# A nanobody against nodulation protein A from Rhizobium tropici

Target sequence: MRSKVRWRLCWENELELAEHIELADFFRMTYGPTGPFNAKPFEGSRSWAGARPELRLIAYDANGVAAHLGLLRRFIKIGAIDQLVGELGLYGVRPDLEGLGIGHSVHAMLPVFGELAVPFAFGTVRPALQKHIERFGRYGPVTILSGIRVSSTLPEARLDKPPTRIDDALVIVLPIGRSISDWPAGTVIDRNGPEL

Starting nanobody (VHH): DVQLVESGGGLVQAGGSLRLSCAASGFTYEVLIMYWGRQAPGKGREWVSDIFVRDGSTYYASSVKGRFTISRDNAKNTLYLQMNNLKPEDTALYYCVKFVPLNKFEFLEVWGQGTQVTVSS

Modelled complex:
Amino acid sequence: MRSKVRWRLCWENELELAEHIELADFFRMTYGPTGPFNAKPFEGSRSWAGARPELRLIAYDANGVAAHLGLLRRFIKIGAIDQLVGELGLYGVRPDLEGLGIGHSVHAMLPVFGELAVPFAFGTVRPALQKHIERFGRYGPVTILSGIRVSSTLPEARLDKPPTRIDDALVIVLPIGRSISDWPAGTVIDRNGPEL
Amino acid sequence: DVQLVESGGGLVQAGGSLRLSCAASGFTYEVLIMYWGRQAPGKGREWVSDIFVRDGSTYYASSVKGRFTISRDNAKNTLYLQMNNLKPEDTALYYCVKFVPLNKFEFLEVWGQGTQVTVSS
């Protein structure tokens, strides 16, 4: 079977309401099977769950949205160091398109990392998804770190300290124009906000 | 319209070799990534090998590393996969994919229909 997939890189403010609705449907489809409440953030046509991305990479085919990856610049705290990163998240691929891998998404975003002047791309991956990122780890100086605890706030707004969640995660690091040795030492990362 | 056509599949005994080809038609601009995937009956799709056009870097799945070689003929815009020391578990439909920038913000990923490789024990 022959097919074509078109990829679009766009800023968050370029999305129209109809595109947010389409993405919400996509995320309900792709995140719903991973857990009983994982589709809930997207029920109100919202196309994000925690932190809102600043930039989106969206794949389309004849059946609609086929894949998504979001990017958000932020400071995270690694041990005692505040580190600027480009966080990658909100990854999804429609099941019928297993050939669309996260590695291709990162390659499409490489020019953006240079324009945003971020020193590292950063992401977190659950161990169950490690095989899906094999190609990502092979496409350049990408390092996968284990033994890292990552603290994130829950998306619920509160007047005092919002609730936090600490997860053991695989951490993906891509240095941009620098060595992985420039990544701060430390096994505890505070995301300083909700997960992307 | 862009089309990819795979060829070179067939029936081969274990330990044998095949060379797959993927020809493209319908466009002339630079390709960023070319790759081979495969799908065995009743199983999910599996990435096999990539080649990056800009620097010629190649990458292989652990299951084929040392046995398969991806290559490209720039003059003919043809992608190849040389498969040596074939095993029954290599039996699958093999398909090629090209990843192409259309502009700074848009990219096209084109898939072929595949060519069948069957390895008898």

The site combined the target's N-terminal strand, S3 to L9, a largely helical stretch from D96 to E115, and a loop around R138 and Y139. In the starting design, binder F105, F107 and E109 in CDR3 and framework W111 made backbone hydrogen bonds with target L9, W7, V5 and S3, respectively. CDR1 met target H104 and H107, and CDR2 reached the loop.

Every structure and binding effect here was computed, not measured. Residues are numbered sequentially along each chain, without an antibody numbering scheme. Each trial was made on, and compared with, the best design so far, called the baseline.

## The CDR1 and CDR2 face and the CDR3 strand

Trial 1 made F52N/E106L. Binder F52, in CDR2, had rested against target H107 and Y139, while E106 in CDR3 had only grazed target W7. The pair scored far below the baseline. No reliable complex emerged, so there were no new contacts to read, and neither substitution could be singled out.

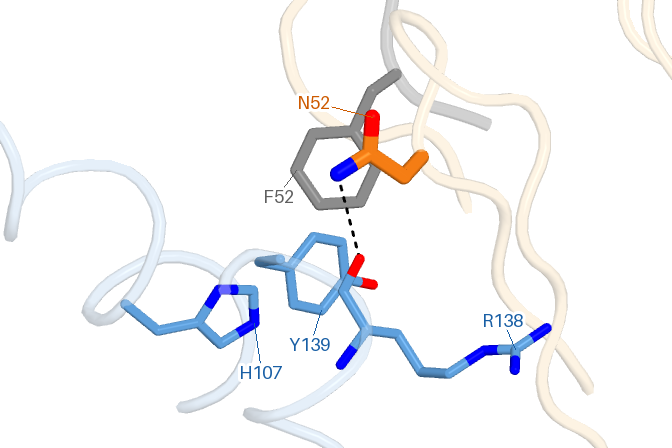
Binder F52N is shown near target H107, R138 and Y139, with the old side chain gray, the new one orange and target residues blue. These views use one predicted model apiece and draw its polar contacts as dashes; the discussion ignores those that don't recur across predictions.

Trial 2 made F52D/E109D, replacing the same ring and shortening binder E109, which had lain against target V5 and hydrogen-bonded to target W7. The result was about level with the baseline and was not kept. Binder D52 merely brushed target H107 and R138, while D109 retained the hydrogen bonds to target V5 and W7. New bonds from binder Y35 and R45 to the target backbone may have offset the lost packing.

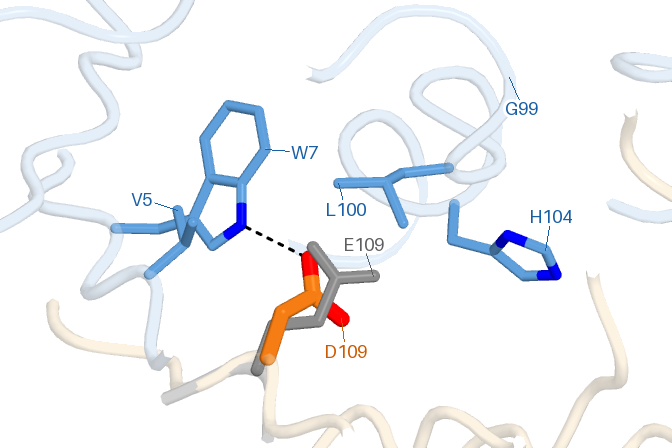
Binder E109D is shown with target V5, W7, G99, L100 and H104.

Trial 3 made I33H in CDR1, where the isoleucine had touched target H104 and H107. The calculation had no clear preference, and I33 stayed. In a shifted pose, the new histidine met target A108. Binder L32 gained contact with target M109 while binder W47 left target R138, suggesting a roughly even exchange of contacts.

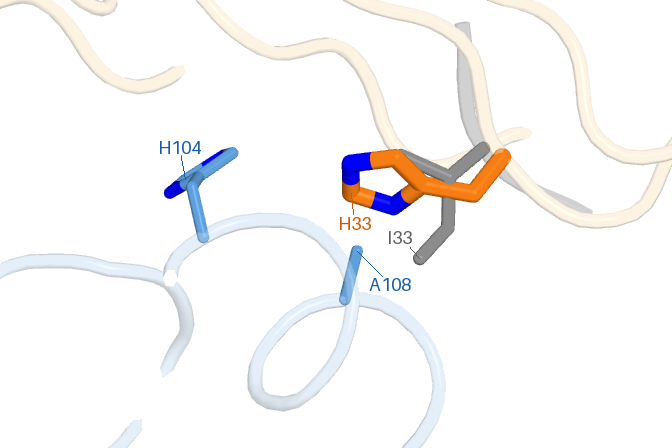
Binder I33H is shown with target H104 and A108, the old binder laid onto the new pose.

Trial 4 made F99L/V110E in CDR3. Binder F99 had packed against target W7 and A108, and V110 had lightly touched target S3 and K4. This design scored below the baseline. The binder moved, placing L99 on target M109 and E110 on target K4, and its F105 side chain lost contact with target L9. Leucine may have filled the ring's space poorly, though the glutamate could also have contributed.

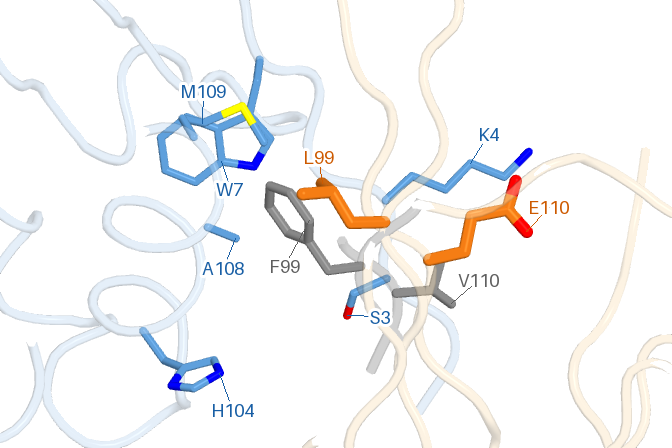
Binder F99L/V110E is shown with target S3, K4, W7, H104, A108 and M109.

Trial 5 made F52V alone, removing the ring that lay against target H107 and Y139. It was probably disfavored by the calculation. Valine still reached target Y139 but not H107, and binder Y35 lost its contact with target H104. Shorter reach might have mattered, but aspartate had been tolerated here alongside E109D, so size alone did not explain the result.

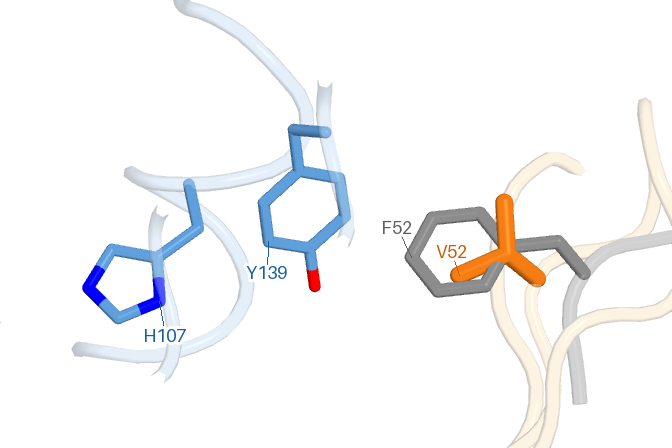
Binder F52V is shown with target H107 and Y139.

## Between the target's strand and helix

Trial 6 made F107L, still on the starting design. Binder F107 had paired with the backbone of target W7 and laid its ring against target W7 and A108. The substitution scored above the baseline and was carried forward. Leucine kept those contacts and added target S105 and M109, while binder F99 moved off target W7 and A108 onto G101. The smaller, branched side chain seemed to fit better between strand and helix.

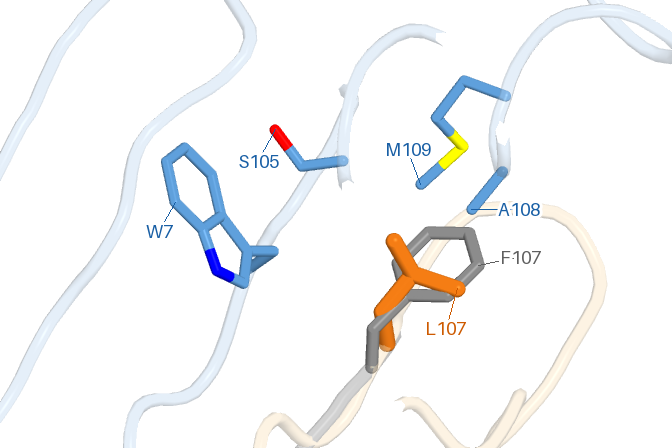
Binder F107L is shown with target W7, S105, A108 and M109.

Trial 7 made I33W/F105I. In the new baseline, binder I33 had touched target H104, and F105 had covered target L9 and V112. The calculation strongly disfavored the pair. Tryptophan hydrogen-bonded to target H104 and reached H107, but the pose shifted and binder D50 lost its own bond to H104. Binder I105 held target L9 but not V112. Either extra bulk in CDR1 or reduced coverage in CDR3 could have been responsible.

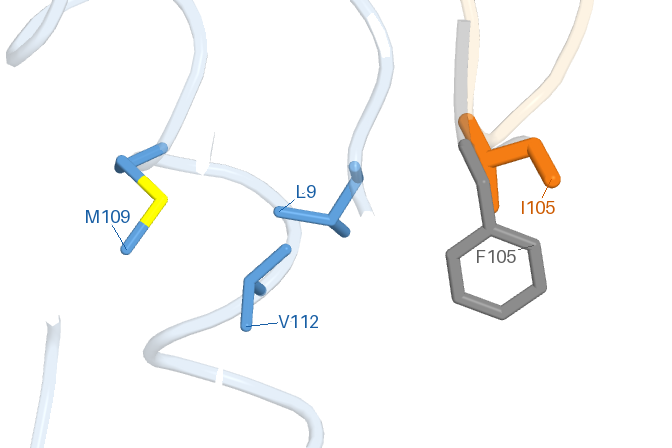
Binder F105I is shown with target L9, M109 and V112.

Trial 8 made L107E, replacing the leucine that sat among target W7, S105, A108 and M109. It scored far below the baseline, and the binder could not be placed with confidence. Burying a carboxylate means stripping away its water, and this largely nonpolar pocket, which had accepted phenylalanine and leucine, probably offered little in return.

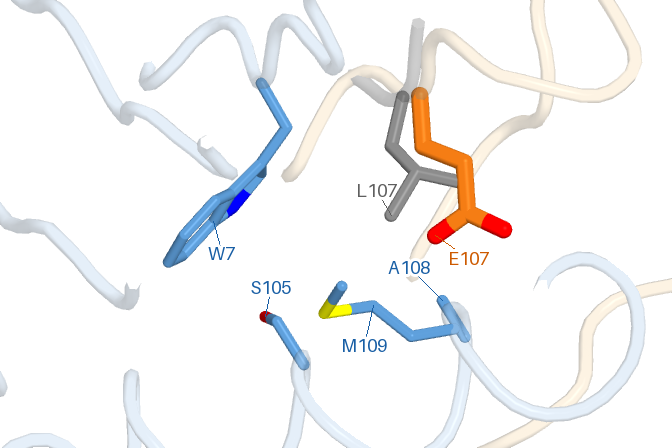
Binder L107E is shown with target W7, S105, A108 and M109.

Trial 9 made K104R/E109I. Binder K104 had touched target V112 and formed a salt bridge with target E115, while binder E109 had hydrogen-bonded to target V5 and W7. The pair was disfavored by the calculation. Arginine kept the salt bridge but left V112. Isoleucine kept the backbone bond, lost the bond to W7 and packed among target V5, W7, I102 and S105. Meanwhile binder I33, Y35 and D50 lost contacts with target H104, which may have outweighed the added packing. Neither substitution was isolated.

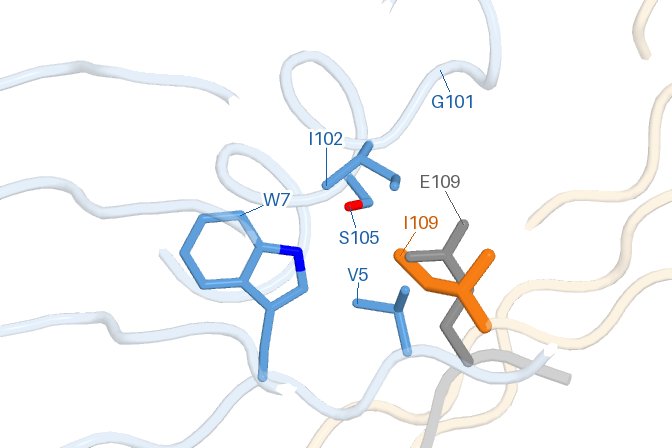
Binder E109I is shown with target V5, W7, G101, I102 and S105.

Trial 10 made F99H, at a ring that by then lay across target G101, H104 and S105. The design scored far below the baseline. Histidine made only glancing contact with target H107, the binder shifted, and its I33, Y35 and D50 again lost their hold on target H104. The larger, nonpolar phenyl ring apparently helped seat the binder against the helix.

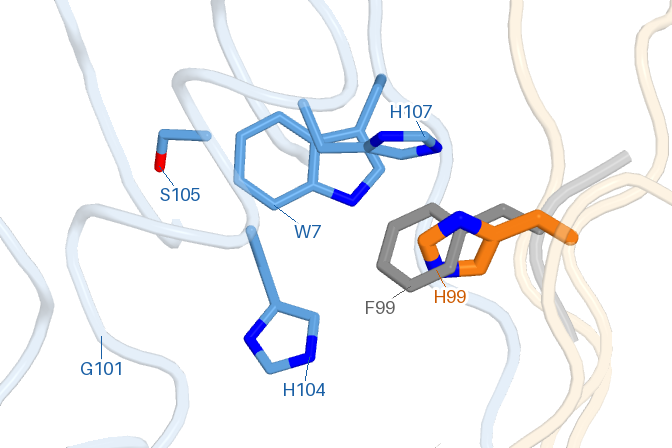
Binder F99H is shown with target W7, G101, H104, S105 and H107.

## Along the target's N-terminal strand

Trial 11 made F99L/E109D. Binder F99 had covered target G101, H104 and S105, and E109 had bonded to target V5 and W7. This combination was strongly disfavored by the calculation and yielded no dependable pose. The result was consistent with a need for phenylalanine at binder position 99, although the shorter acid may have added to the cost.

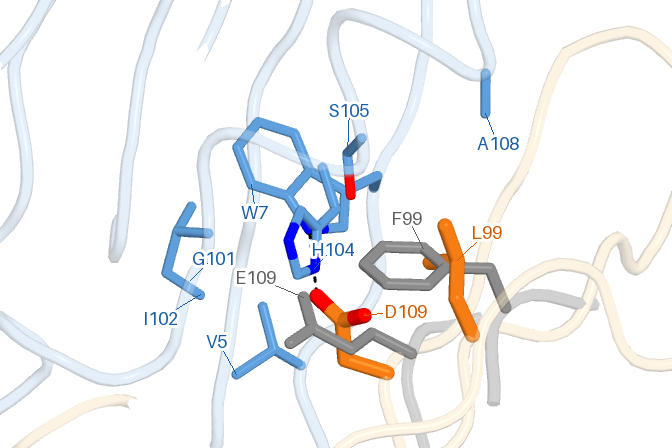
Binder F99L/E109D is shown with target V5, W7, G101, I102, H104, S105 and A108.

Trial 12 made E109D/V110L, changing the glutamate bonded to target V5 and W7 and the valine that skimmed target S3. It scored far below the baseline. Locally the contacts looked reasonable: aspartate kept both bonds and added one to target S105, and leucine met target K4. However, the pose shifted, binder Y35 and D50 lost contacts with target H104, and binder F52 left target H107. Gains beside the strand seemed to come at the expense of the helix histidines.

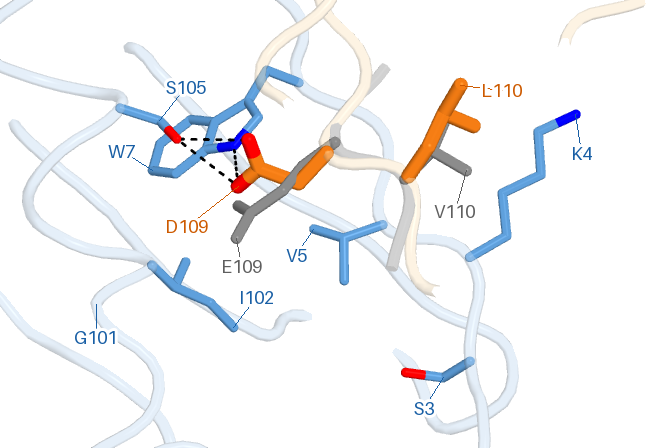
Binder E109D/V110L is shown with target S3, K4, V5, W7, G101, I102 and S105.

Trial 13 made E106Y/V110N. In this baseline, binder E106 had formed a salt bridge with target R6, and V110 had scarcely reached target S3. The calculation strongly disfavored the design and found no convincing placement for it. Losing the charge pair was one plausible cause. Another was asparagine, which generally suits a strand less well than valine.

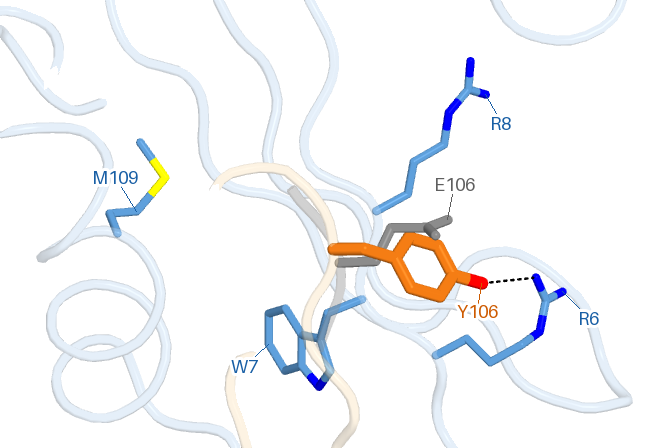
Binder E106Y is shown with target R6, W7, R8 and M109.

Trial 14 made E109M alone, at the residue that paired with the backbone of target V5 and hydrogen-bonded to target W7. It was favored by the calculation and joined F107L in the baseline. Methionine kept the backbone pairing and traded the W7 bond for packing against target V5, L100 and I102. Binder L32 and I33 also gained contact with target H107. A flexible, nonpolar chain probably suited this hydrophobic patch better than an acid. Isoleucine had reached the same patch in trial 9, but it is more rigid and had been accompanied by K104R.

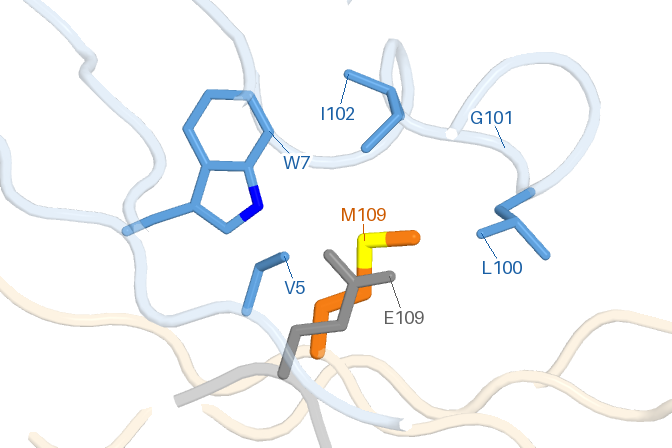
Binder E109M is shown with target V5, W7, L100, G101 and I102.

## The CDR3 loop and its neighbors

Trial 15 made P101R/F105Y. Binder P101 had made no consistent target contact, and F105 had met target L9 through both backbone and side chain. The pair scored above the baseline, and both substitutions were carried forward. Arginine hydrogen-bonded to the backbone of target A108. Tyrosine preserved the backbone bond to L9 and set its ring on target V112, while binder Q3 and L4 picked up target R2. Closer engagement of the helix was a likely reason, but the credit could not be divided.

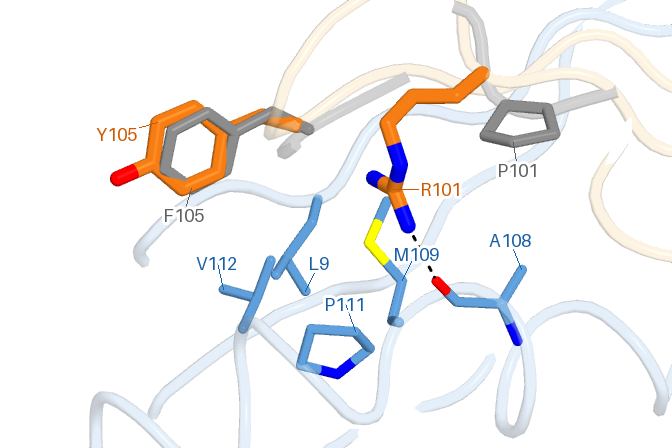
Binder P101R/F105Y is shown with target L9, A108, M109, P111 and V112.

Trial 16 made K104R/M109E. Binder K104 had lain on target V112 and paired with target E115, and binder M109 had held target V5 by backbone bonding and packing. The design scored far below the baseline, with no trustworthy pose. Returning a charge to the hydrophobic patch probably hurt, in line with trial 14, although K104R had now appeared in two disfavored designs and might have shared the blame.

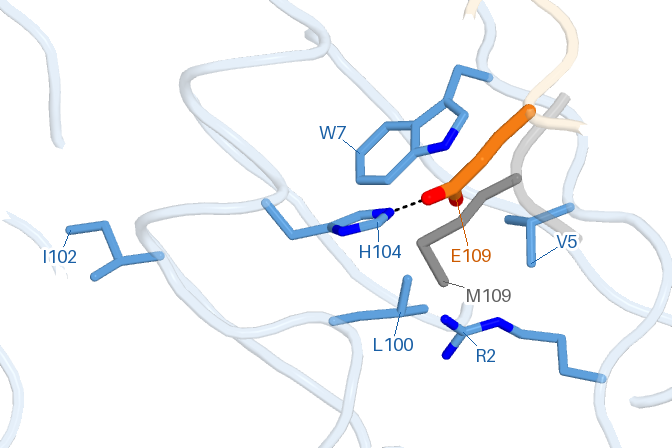
Binder M109E is shown with target R2, V5, W7, L100, I102 and H104.

Trial 17 made L102D, where the binder's leucine had leaned on target R6. It scored about even with the baseline, and L102 was retained. Aspartate formed a salt bridge with R6. Elsewhere, binder E46 and W47 gained contacts with target R135, while binder Q3 and L4 lost target R2. The charge pair seemed to be worth about as much as the packing it replaced.

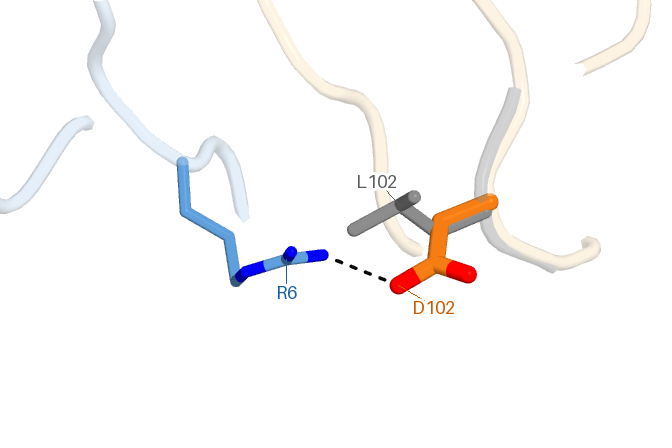
Binder L102D is shown with target R6.

## The whole interface

The best design was the one from trial 15, carrying P101R/F105Y/F107L/E109M, all in CDR3. It scored far above the starting design, and its interface was predicted with confidence.

Final sequence: DVQLVESGGGLVQAGGSLRLSCAASGFTYEVLIMYWGRQAPGKGREWVSDIFVRDGSTYYASSVKGRFTISRDNAKNTLYLQMNNLKPEDTALYYCVKFVRLNKYELLMVWGQGTQVTVSS

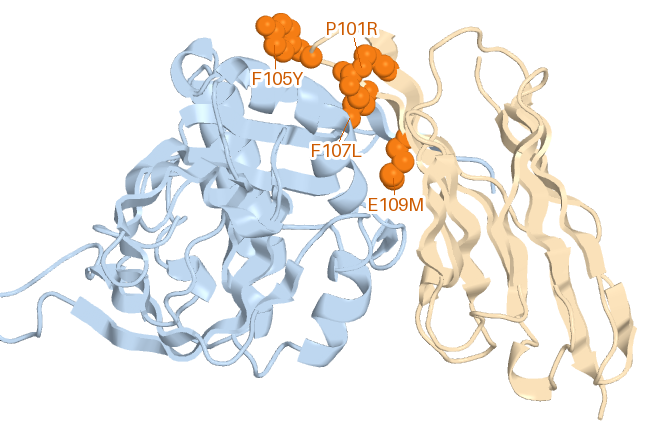
The whole final complex is shown with the target pale blue, the binder pale orange and side chains that differ from the start as orange spheres.

Against this target, the predictions favored a binder that paired its backbone with the N-terminal strand through positions 105, 107, 109 and 111, and used largely nonpolar side chains there to fill the space toward the helix. The clearest preferences came from single substitutions: leucine over phenylalanine at binder 107, beside target W7 and A108, and methionine over glutamate at binder 109, beside target V5. Arginine at binder 101 and tyrosine at 105 were favored as a pair.

The favored designs also kept binder F99 against the helix and binder I33, Y35 and D50 around target H104. In the final model, binder K104 and E106 supplied opposite charges to target E115 and R6, though neither was tested alone. Binder 102 accepted leucine or aspartate, 33 tolerated histidine, and no replacement improved on F52.

The predictions argued against an acid at binder 107 or 109, against histidine and possibly leucine at binder 99, and against combinations that added local contacts while loosening the hold on target H104.